# Editing an antibody against an HNH endonuclease

The target is an HNH endonuclease from Enterobacterales.

Target sequence: MDEKLEALLEKIARLELAAKRGLQFNEEIKPHLTQGHIVSVEYCNTTLKHCALFREWINECFGSSE

Starting antibody Fv, numbered sequentially along each chain (H: marks heavy, L: marks light, and target residues have no prefix): VH: QVQLVQSGAEVKKPGSSVKVSCKTSGGYSKILPLNWVRQAPGQGPEWMGRVKRFSGRTNYAQKFQGRITITADKSTSTAYMELSSLTSEDTAIYYCARESLRLSSYTLGYWGQGTLVTVSS VL: QSVLTQPPSASGTPGQRVTISCSGSSSNIRYSPANWYQHLPGTAPKLLMSSDNTRPSGVPARFSGSKSGTSASLAISGLRSEDEADYYCASYDDILDATVFGGGTKLTVL

The predicted pose of the binder on its target:
Amino acid sequence: MDEKLEALLEKIARLELAAKRGLQFNEEIKPHLTQGHIVSVEYCNTTLKHCALFREWINECFGSSE
Amino acid sequence: QVQLVQSGAEVKKPGSSVKVSCKTSGGYSKILPLNWVRQAPGQGPEWMGRVKRFSGRTNYAQKFQGRITITADKSTSTAYMELSSLTSEDTAIYYCARESLRLSSYTLGYWGQGTLVTVSS
Amino acid sequence: QSVLTQPPSASGTPGQRVTISCSGSSSNIRYSPANWYQHLPGTAPKLLMSSDNTRPSGVPARFSGSKSGTSASLAISGLRSEDEADYYCASYDDILDATVFGGGTKLTVL
């Protein structure tokens, strides 16, 4: 159980970093991606929102609150 | 409450090794990576490495590769950092720090009190 | 040779606003969250700012963070004598696969 939770948190961390990179990349190329830029930014922000939710669920499901 | 308690100060001779312990309690102390950071007098902090305590996987800063070993004992909730081939440049305060669950990745939310290691002849 | 670059010192008078900069690169600050730590002499470092601009519980609202490109900034408004401390930025570096720190900024309140 605990080893699997540790591994899950590592995957969440990787997903968070990937989404942050996506947001910064879209900021750099923003002038020429009006439609694709909007979709990609929304995807990255939604991904970050879900990662935060997963961390809250782990906190709620697996013992003492921090 | 989350606590990280480190072993006491040490005085070492050049060429020897030091092993600093960090006992964790409270919260999700077991499943979040434990990091080691040192700070020498007049210098900024230096990240040394981290351990994932259940898998035993480690990452070490390249500067310390070959001299550092970070381990964890799950039964005692204690992690250890061992640094070998000490020189006077290794004189520093050594901290353990745990990552936070509810904040972003790699955020060091909880710190031990520090362990002074002095390397002198 | 800290990977992240900070000014070695900063100062202000009570009530003023002070900013502390942190310069990094594309392998860290640009694409990884920036964190800030406050270090008072004789104590352990304390997390002051997470994820560029998120204040942990218990950190006064007069502390704020921001990021632009490869640079992060910590701002302290309404400066108080208790803010006199060392301040360090940090980030994850994906080339080094390591946490990297700035050299620190000693803040003096005059």
């Amino acid at each position: 159980m605990d080893e699997k939770l540790e591994a899950l948190l590592e995957k969440i961390a990787r997903l968070e970093l990937a989404a942050k990179r996506g947001l910064q990349f879209n900021e750099e190329i923003k002038p020429h991606l009006t439609q694709g830029h909007i979709v990609s930014v929304e995807y990255c922000n939604t991904t970050l929102k879900h990662c935060a939710l997963f961390r809250e669920w782990i906190n709620e499901c697996f013992g003492s609150s921090e | 409450q989350v606590q990280l308690v480190q072993s006491g100060a040490e005085v070492k001779k050049p060429g020897s090794s030091v092993k600093v312990s960090c006992k964790t309690s409270g919260g999700y102390s077991k499943i979040l990576p434990l990091n080691w950071v040192r700070q020498a007098p007049g210098q900024g902090p230096e990240w040394m490495g981290r351990v994932k305590r259940f898998s035993g996987r480690t990452n070490y800063a390249q500067k310390f590769q070959g001299r550092i070993t970070i381990t964890a004992d799950k039964s005692t909730s204690t992690a250890y950092m061992e640094l070998s081939s000490l020189t006077s440049e290794d004189t520093a305060i050594y901290y353990c720090a745990r990552e936070s669950l509810r904040l972003s990745s790699y955020t060091l939310g909880y710190w031990g009190q520090g362990t002074l290691v002095t390397v002198s002849s | 040779q800290s990977v992240l670059t900070q000014p070695p010192s900063a100062s202000g008078t009570p009530g003023q606003r002070v900013t502390i900069s942190c310069s990094g690169s594309s392998s860290n600050i640009r694409y990884s969250p920036a964190n800030w730590y406050q270090h008072l002499p004789g104590t352990a470092p304390k997390l002051l700012m997470s994820s560029d601009n998120t204040r942990p519980s218990g950190v006064p609202a007069r502390f704020s963070g921001s990021k632009s490109g490869t640079s992060a900034s910590l701002a302290i408004s309404g400066l108080r004598s208790e803010d006199e401390a060392d301040y360090y930025c940090a980030s994850y570096d994906d080339i080094l696969d390591a946490t990297v720190f700035g050299g620190g900024t000693k803040l003096t309140v005059l």

All structures and binding changes here are computed predictions rather than measurements.

## Candidate 1

Q: Does the variant with H:K52N, H:S105D, H:Y110N and L:D52W gain or lose predicted affinity compared with the start?

A: It loses predicted affinity. No reliable binding pose emerges, so any explanation is an inference. H:Asn52 in CDR-H2 lacks the charge that paired lysine with Glu10, and H:Asp105 in CDR-H3 puts an acid where serine hydrogen-bonded to acidic Glu16.

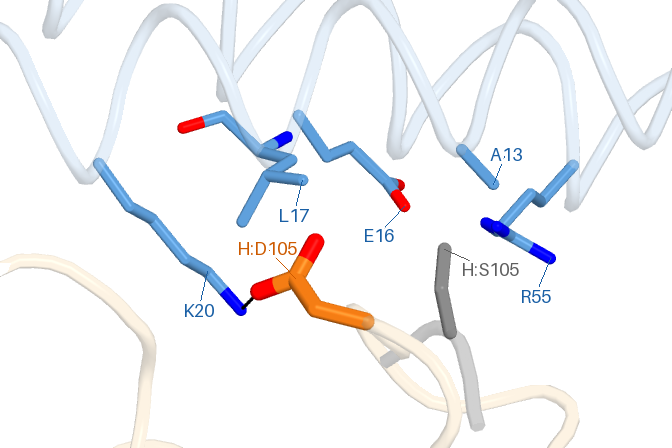
H:S105D near Glu16 and Arg55, with the old side chain gray, the new one orange and target residues blue. Each close-up shows one of several predicted models, with close polar atoms joined by dashes; a bond that most other predictions lack is treated as absent in the text.

## Candidate 2

Q: H:R53P, H:S105P, L:D97E and L:A98V: good idea or bad idea for binding?

A: Neither, really. Predicted binding holds steady, and the start remains the running best. H:Pro53 loses a backbone hydrogen bond to Glu6, while H:Pro105 trades hydrogen bonds for packing against Ala13 and Glu16, which may compensate. Neither CDR-L3 edit makes a lasting contact.

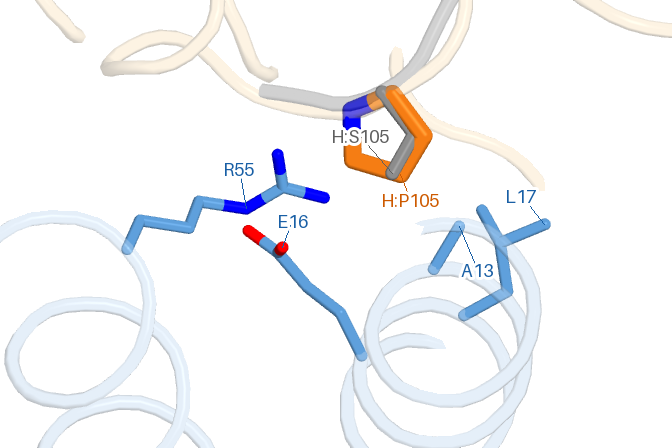
H:S105P beside Ala13, Glu16 and Arg55.

## Candidate 3

Q: Do H:R98E and H:Y106I give better predicted affinity than the running best has?

A: No, predicted affinity is poorer, and the complex cannot be placed reliably. Both edits sit in CDR-H3, where H:Tyr106 had no stable contact but H:Arg98 formed a salt bridge with Glu66. Reversing that charge plausibly turns attraction into repulsion.

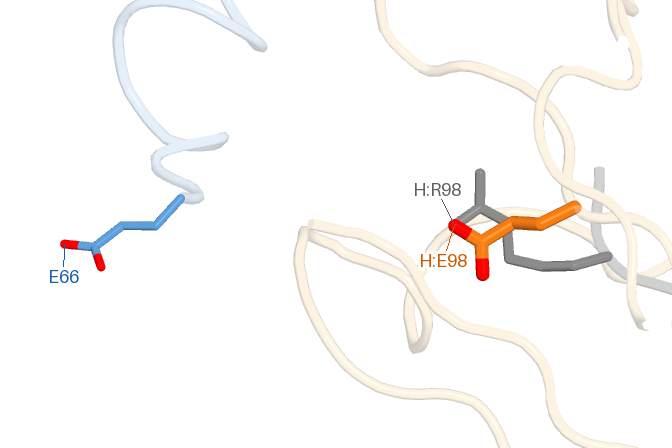
H:R98E beside Glu66.

## Candidate 4

Q: Is affinity expected to rise or fall with H:I31V and L:D94I?

A: Predicted affinity rises greatly, making this the running best. In CDR-L3, L:Asp94 offered a salt bridge to Arg21. L:Ile94 instead nestles against Leu17, Lys20, Arg21 and Gln24, with a backbone hydrogen bond to Arg21. The carbon-rich stems of long polar side chains can make good partners for a hydrophobic residue.

In CDR-H1, the smaller H:Val31 keeps Asp2 and Leu5 and touches Glu6 in place of Leu9. CDR-H3 also gains backbone hydrogen bonds to Arg55 and Glu16. The edits arrive together, so neither can take sole credit.

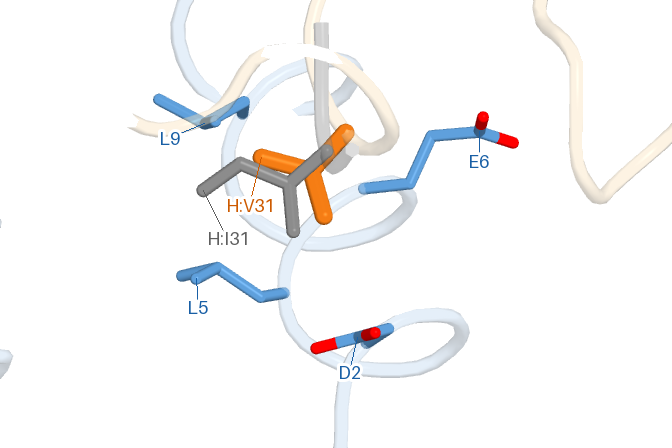
H:I31V among Asp2, Leu5, Glu6 and Leu9.

## Candidate 5

Q: Are H:K52R, H:L101I, L:I95N and L:D97E a good idea for binding?

A: Yes, predicted affinity rises, and all four carry forward. In CDR-L3, L:Glu97 forms a salt bridge with Arg21 that the shorter aspartate did not, while L:Asn95 stays peripheral. H:Arg52 preserves the Glu10 bridge, and H:Ile101 in CDR-H3 still lies against Leu9, Ile58 and Asn59.

The new bridge may contribute, but it seems to depend on context: L:D97E made no such contact in candidate 2, where L:Asp94 was still present.

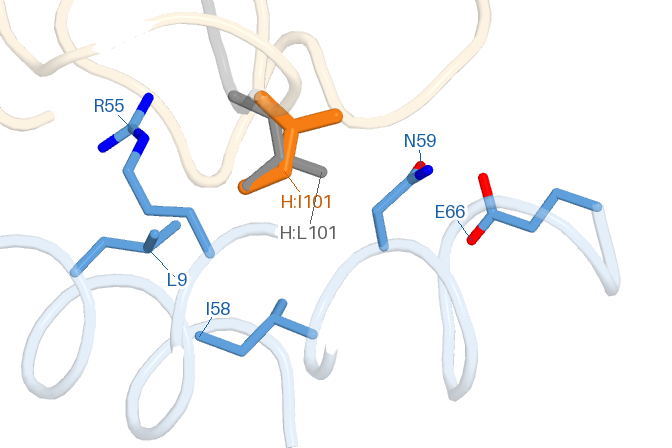
H:L101I near Leu9, Arg55, Ile58 and Asn59.

## Candidate 6

Q: Do H:L103Y, H:S105P, L:Y92I and L:I94F improve on the running best?

A: No, modelled affinity is poorer. In CDR-H3, H:Tyr103 loses a backbone hydrogen bond to Arg55, and H:Pro105 gives up serine's bonds to Glu16 and Arg55. In CDR-L3, neither L:Ile92 nor L:Phe94 keeps contact with Leu17. Either loop could account for the drop.

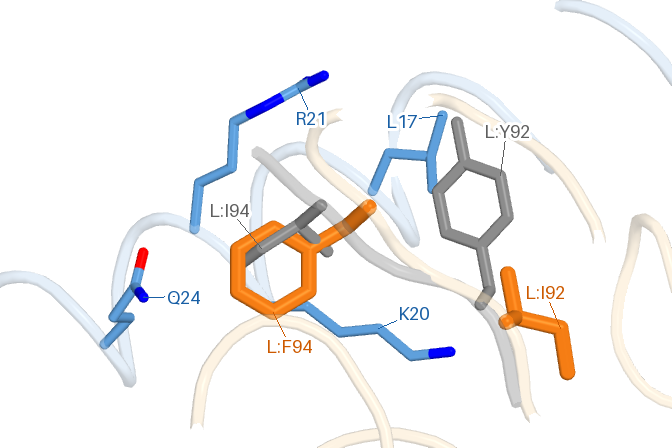
L:I94F and L:Y92I with Leu17, Lys20, Arg21 and Gln24.

## Candidate 7

Q: Does the H:F54V and L:S26Q variant gain or lose predicted affinity?

A: Neither; predicted affinity is conserved, and the edits are not kept. In CDR-H2, H:Val54 retains phenylalanine's contacts with Asp2, Glu3 and Glu6, suggesting the ring is dispensable. In CDR-L1, L:Gln26 loses a hydrogen bond to Glu28, perhaps offset by new bonds between H:Tyr28 and Asn59.

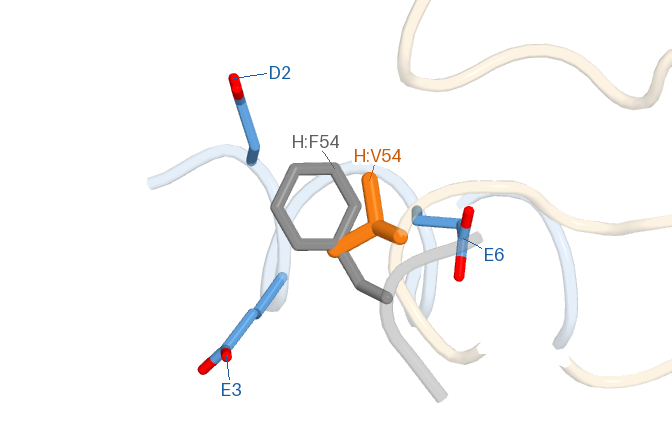
H:F54V beside Asp2, Glu3 and Glu6.

## Candidate 8

Q: H:R52H with H:S104K: good idea or bad?

A: Neither. Computed binding holds steady, and the running best stays. H:His52 still rests against Glu6 and Glu10 but loses the salt bridge, so that charge pair appears nonessential here. In CDR-H3, H:Lys104 only grazes the target, as serine did.

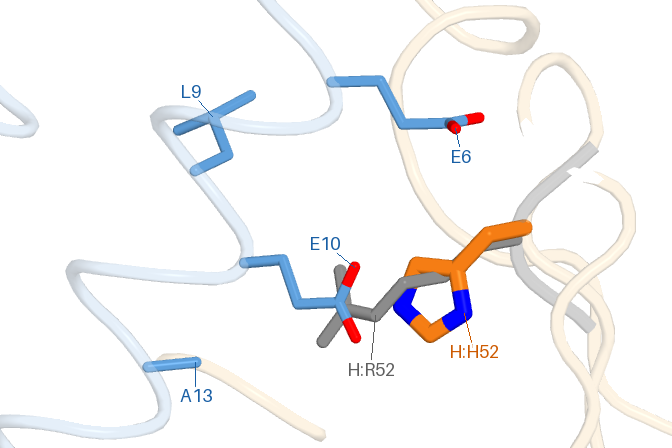
H:R52H near Glu6 and Glu10.

## Candidate 9

Q: Do H:R53P and L:Y31F give better predicted affinity than the running best has?

A: Yes, predicted affinity is better, and both edits are kept. In CDR-L1, L:Phe31 stays against Leu23, Gln24 and Glu27 but lacks tyrosine's hydrogen bond to Glu27. In CDR-H2, H:Pro53 gives up its backbone bond to Glu6.

These local losses do not explain the gain. Proline may steady its loop, or shifts elsewhere may help: H:Tyr28 moves from Phe62 and Gly63 to Asn59, and framework residue H:Val2 meets Glu66.

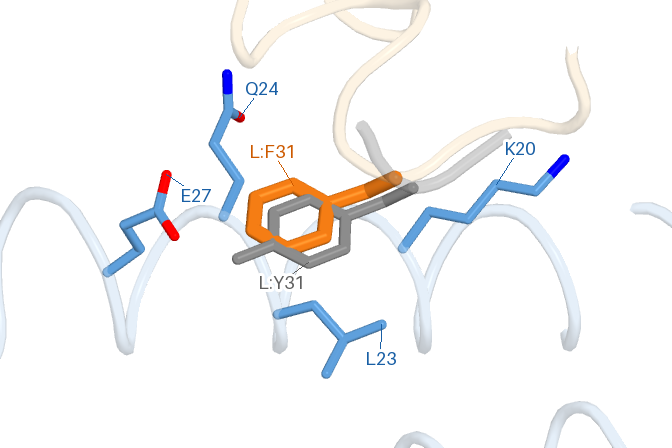
L:Y31F beside Leu23, Gln24 and Glu27.

## Candidate 10

Q: Is predicted affinity gained or lost with H:G27Q and H:R98K?

A: The variant loses predicted affinity. H:Gln27 in CDR-H1 only brushes the target, much as glycine did. H:Lys98 keeps its positive charge yet loses the Glu66 salt bridge, suggesting that arginine's reach and shape matter here.

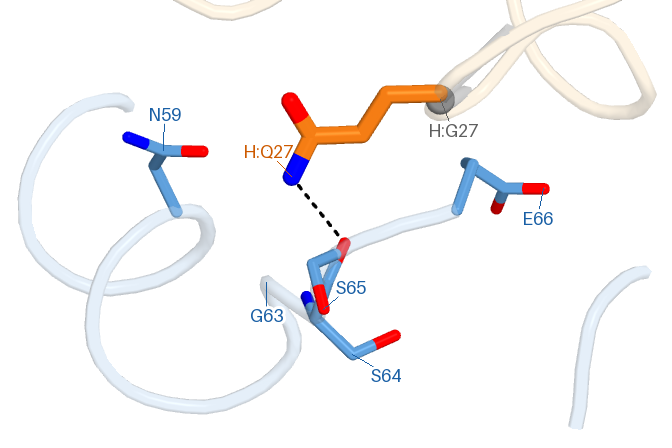
H:G27Q near Asn59, Gly63 and Glu66.

## Candidate 11

Q: H:R52P and L:I94F: good or bad for binding?

A: Bad; predicted binding drops. H:Pro52 loses all contact with Glu10. Nearby, the H:Arg57 bridge to Glu10 and an H:Ser55 hydrogen bond to Glu6 also disappear, although H:Arg50 picks up Glu10. L:Phe94 keeps isoleucine's contacts, so a disturbed CDR-H2 seems the likelier cause, though the edits are not tested apart.

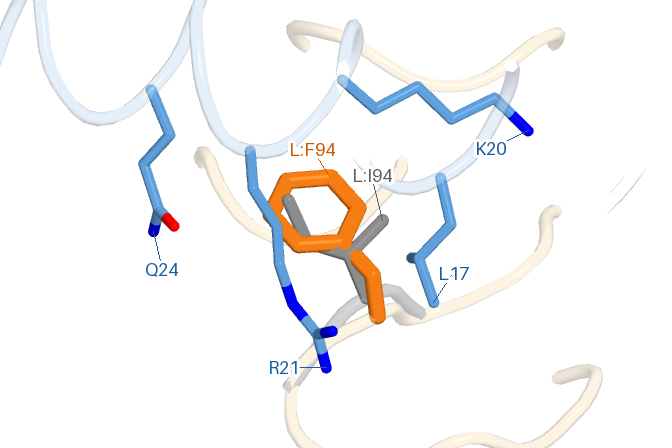
L:I94F among Leu17, Lys20, Arg21 and Gln24.

## Candidate 12

Q: Do H:K30D and H:L103R improve modelled affinity?

A: No, modelled affinity is poorer. In CDR-H1, H:Asp30 loses lysine's contact with Asp2, plausibly because the acids repel. H:Arg103 keeps its backbone bond to Arg55 and adds a salt bridge to Glu66, but H:Val2 leaves Glu66 and H:Tyr28 leaves Asn59. An added salt bridge does not guarantee a net gain.

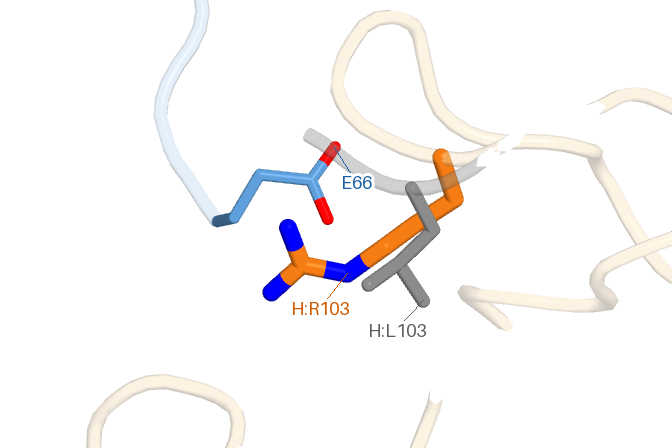
H:L103R beside Glu66.

## Candidate 13

Q: Does predicted affinity rise or fall with H:V31N, H:R52Y, H:S105H and L:I94E?

A: Predicted affinity falls sharply, leaving no dependable pose to inspect. H:Asn31 and L:Glu94 put polar groups where hydrophobic side chains met the target, while H:Tyr52 and H:His105 bring rings into sites of salt bridging and hydrogen bonding. Disturbing so many anchors together is probably too much.

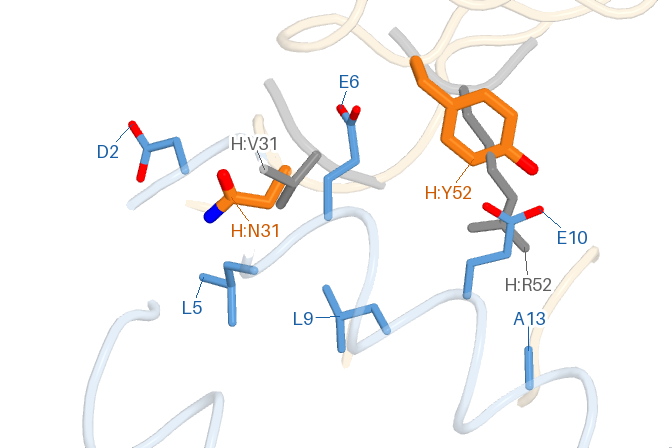
H:V31N and H:R52Y near Leu5, Glu6, Leu9 and Glu10.

## Candidate 14

Q: H:G26S, H:Y28A, H:F54N and H:R57I: good idea or bad idea?

A: Bad idea; computed binding drops. In CDR-H1, H:Ser26 makes no lasting contact, and H:Ala28 loses tyrosine's hold on Leu5 and Asn59. In CDR-H2, H:Ile57 cannot replace arginine's salt bridge to Glu10. H:Asn54 keeps its contacts and adds a hydrogen bond to Glu6, apparently too little to compensate.

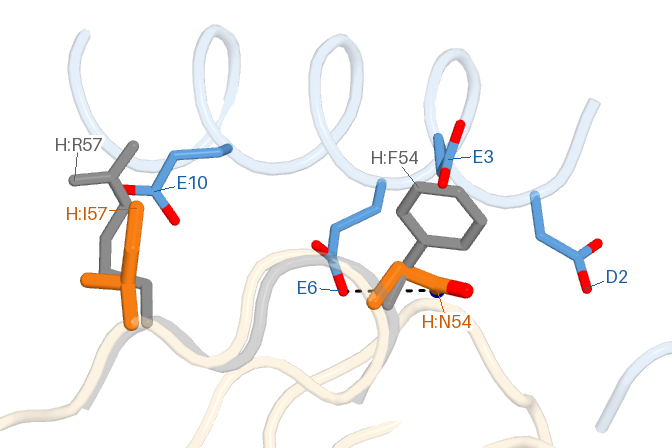
H:F54N and H:R57I with Asp2, Glu3, Glu6 and Glu10.

## Candidate 15

Q: Do H:K30Y and H:S55R give better predicted affinity than the running best has?

A: No, predicted affinity is poorer. H:Tyr30 adds a hydrogen bond to Asp2. In CDR-H2, H:Arg55 trades serine's side-chain bond to Glu6 for a Glu10 salt bridge and contact with Glu3 and Ala7. These contacts do not clearly explain the drop, though H:Tyr28 again leaves Asn59 and H:Val2 leaves Glu66.

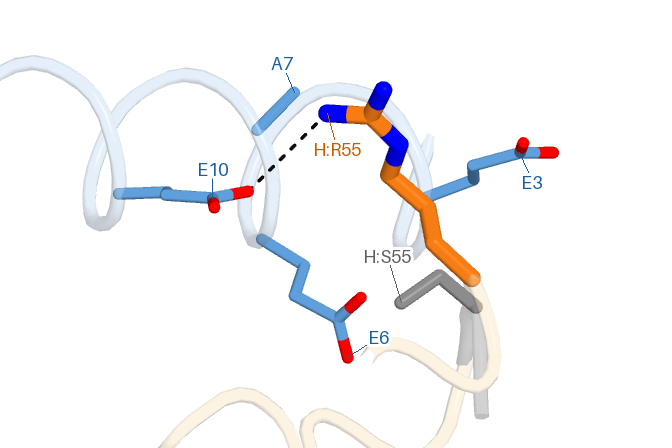
H:S55R near Glu3, Glu6, Ala7 and Glu10.

## What this target wants

The overall best is candidate 9, predicted to bind far better than the start, with a confidently modelled interface. It carries H:I31V, H:K52R, H:R53P, H:L101I, L:Y31F, L:D94I, L:I95N and L:D97E.

Final sequence: VH: QVQLVQSGAEVKKPGSSVKVSCKTSGGYSKVLPLNWVRQAPGQGPEWMGRVRPFSGRTNYAQKFQGRITITADKSTSTAYMELSSLTSEDTAIYYCARESIRLSSYTLGYWGQGTLVTVSS VL: QSVLTQPPSASGTPGQRVTISCSGSSSNIRFSPANWYQHLPGTAPKLLMSSDNTRPSGVPARFSGSKSGTSASLAISGLRSEDEADYYCASYDINLEATVFGGGTKLTVL

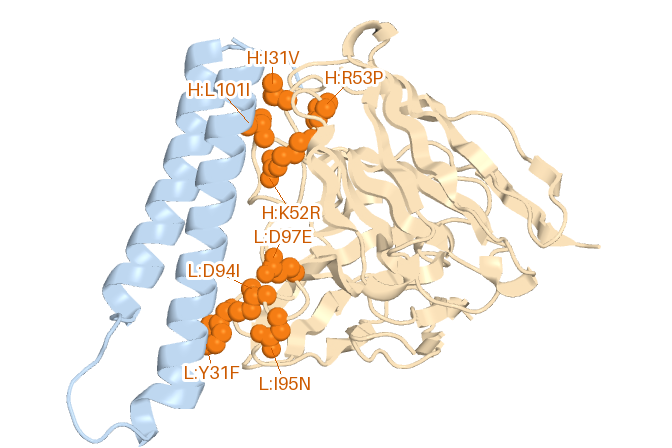
The final complex, with the target pale blue, the binder pale orange and side chains that differ from the start shown as orange spheres.

The predictions favor branched hydrophobic side chains along the target's helices: H:Val31 by Leu5 and Leu9, H:Ile101 by Leu9 and Asn59, and L:Ile94 between Leu17 and Gln24. The ring of L:Phe31 extends that packing to Leu23 and Glu27.

Around these, they favor complementary charges, with H:Arg98 at Glu66, L:Glu97 at Arg21, and H:Arg52 and H:Arg57 at Glu10, although H:His52 appears tolerated. The best design also keeps H:Tyr28 against Asn59, small hydrogen-bonding residues at H:Ser55 and H:Ser105, and the CDR-H3 backbone bonded to the target's Arg55.

Designs fare worse in the predictions when they replace H:Arg98, remove the H:Tyr28 ring, or introduce H:Pro52, H:Asp30, H:Asp105, L:Phe94 or L:Glu94. Each of those edits comes with others, so they are suspects to avoid rather than proven causes.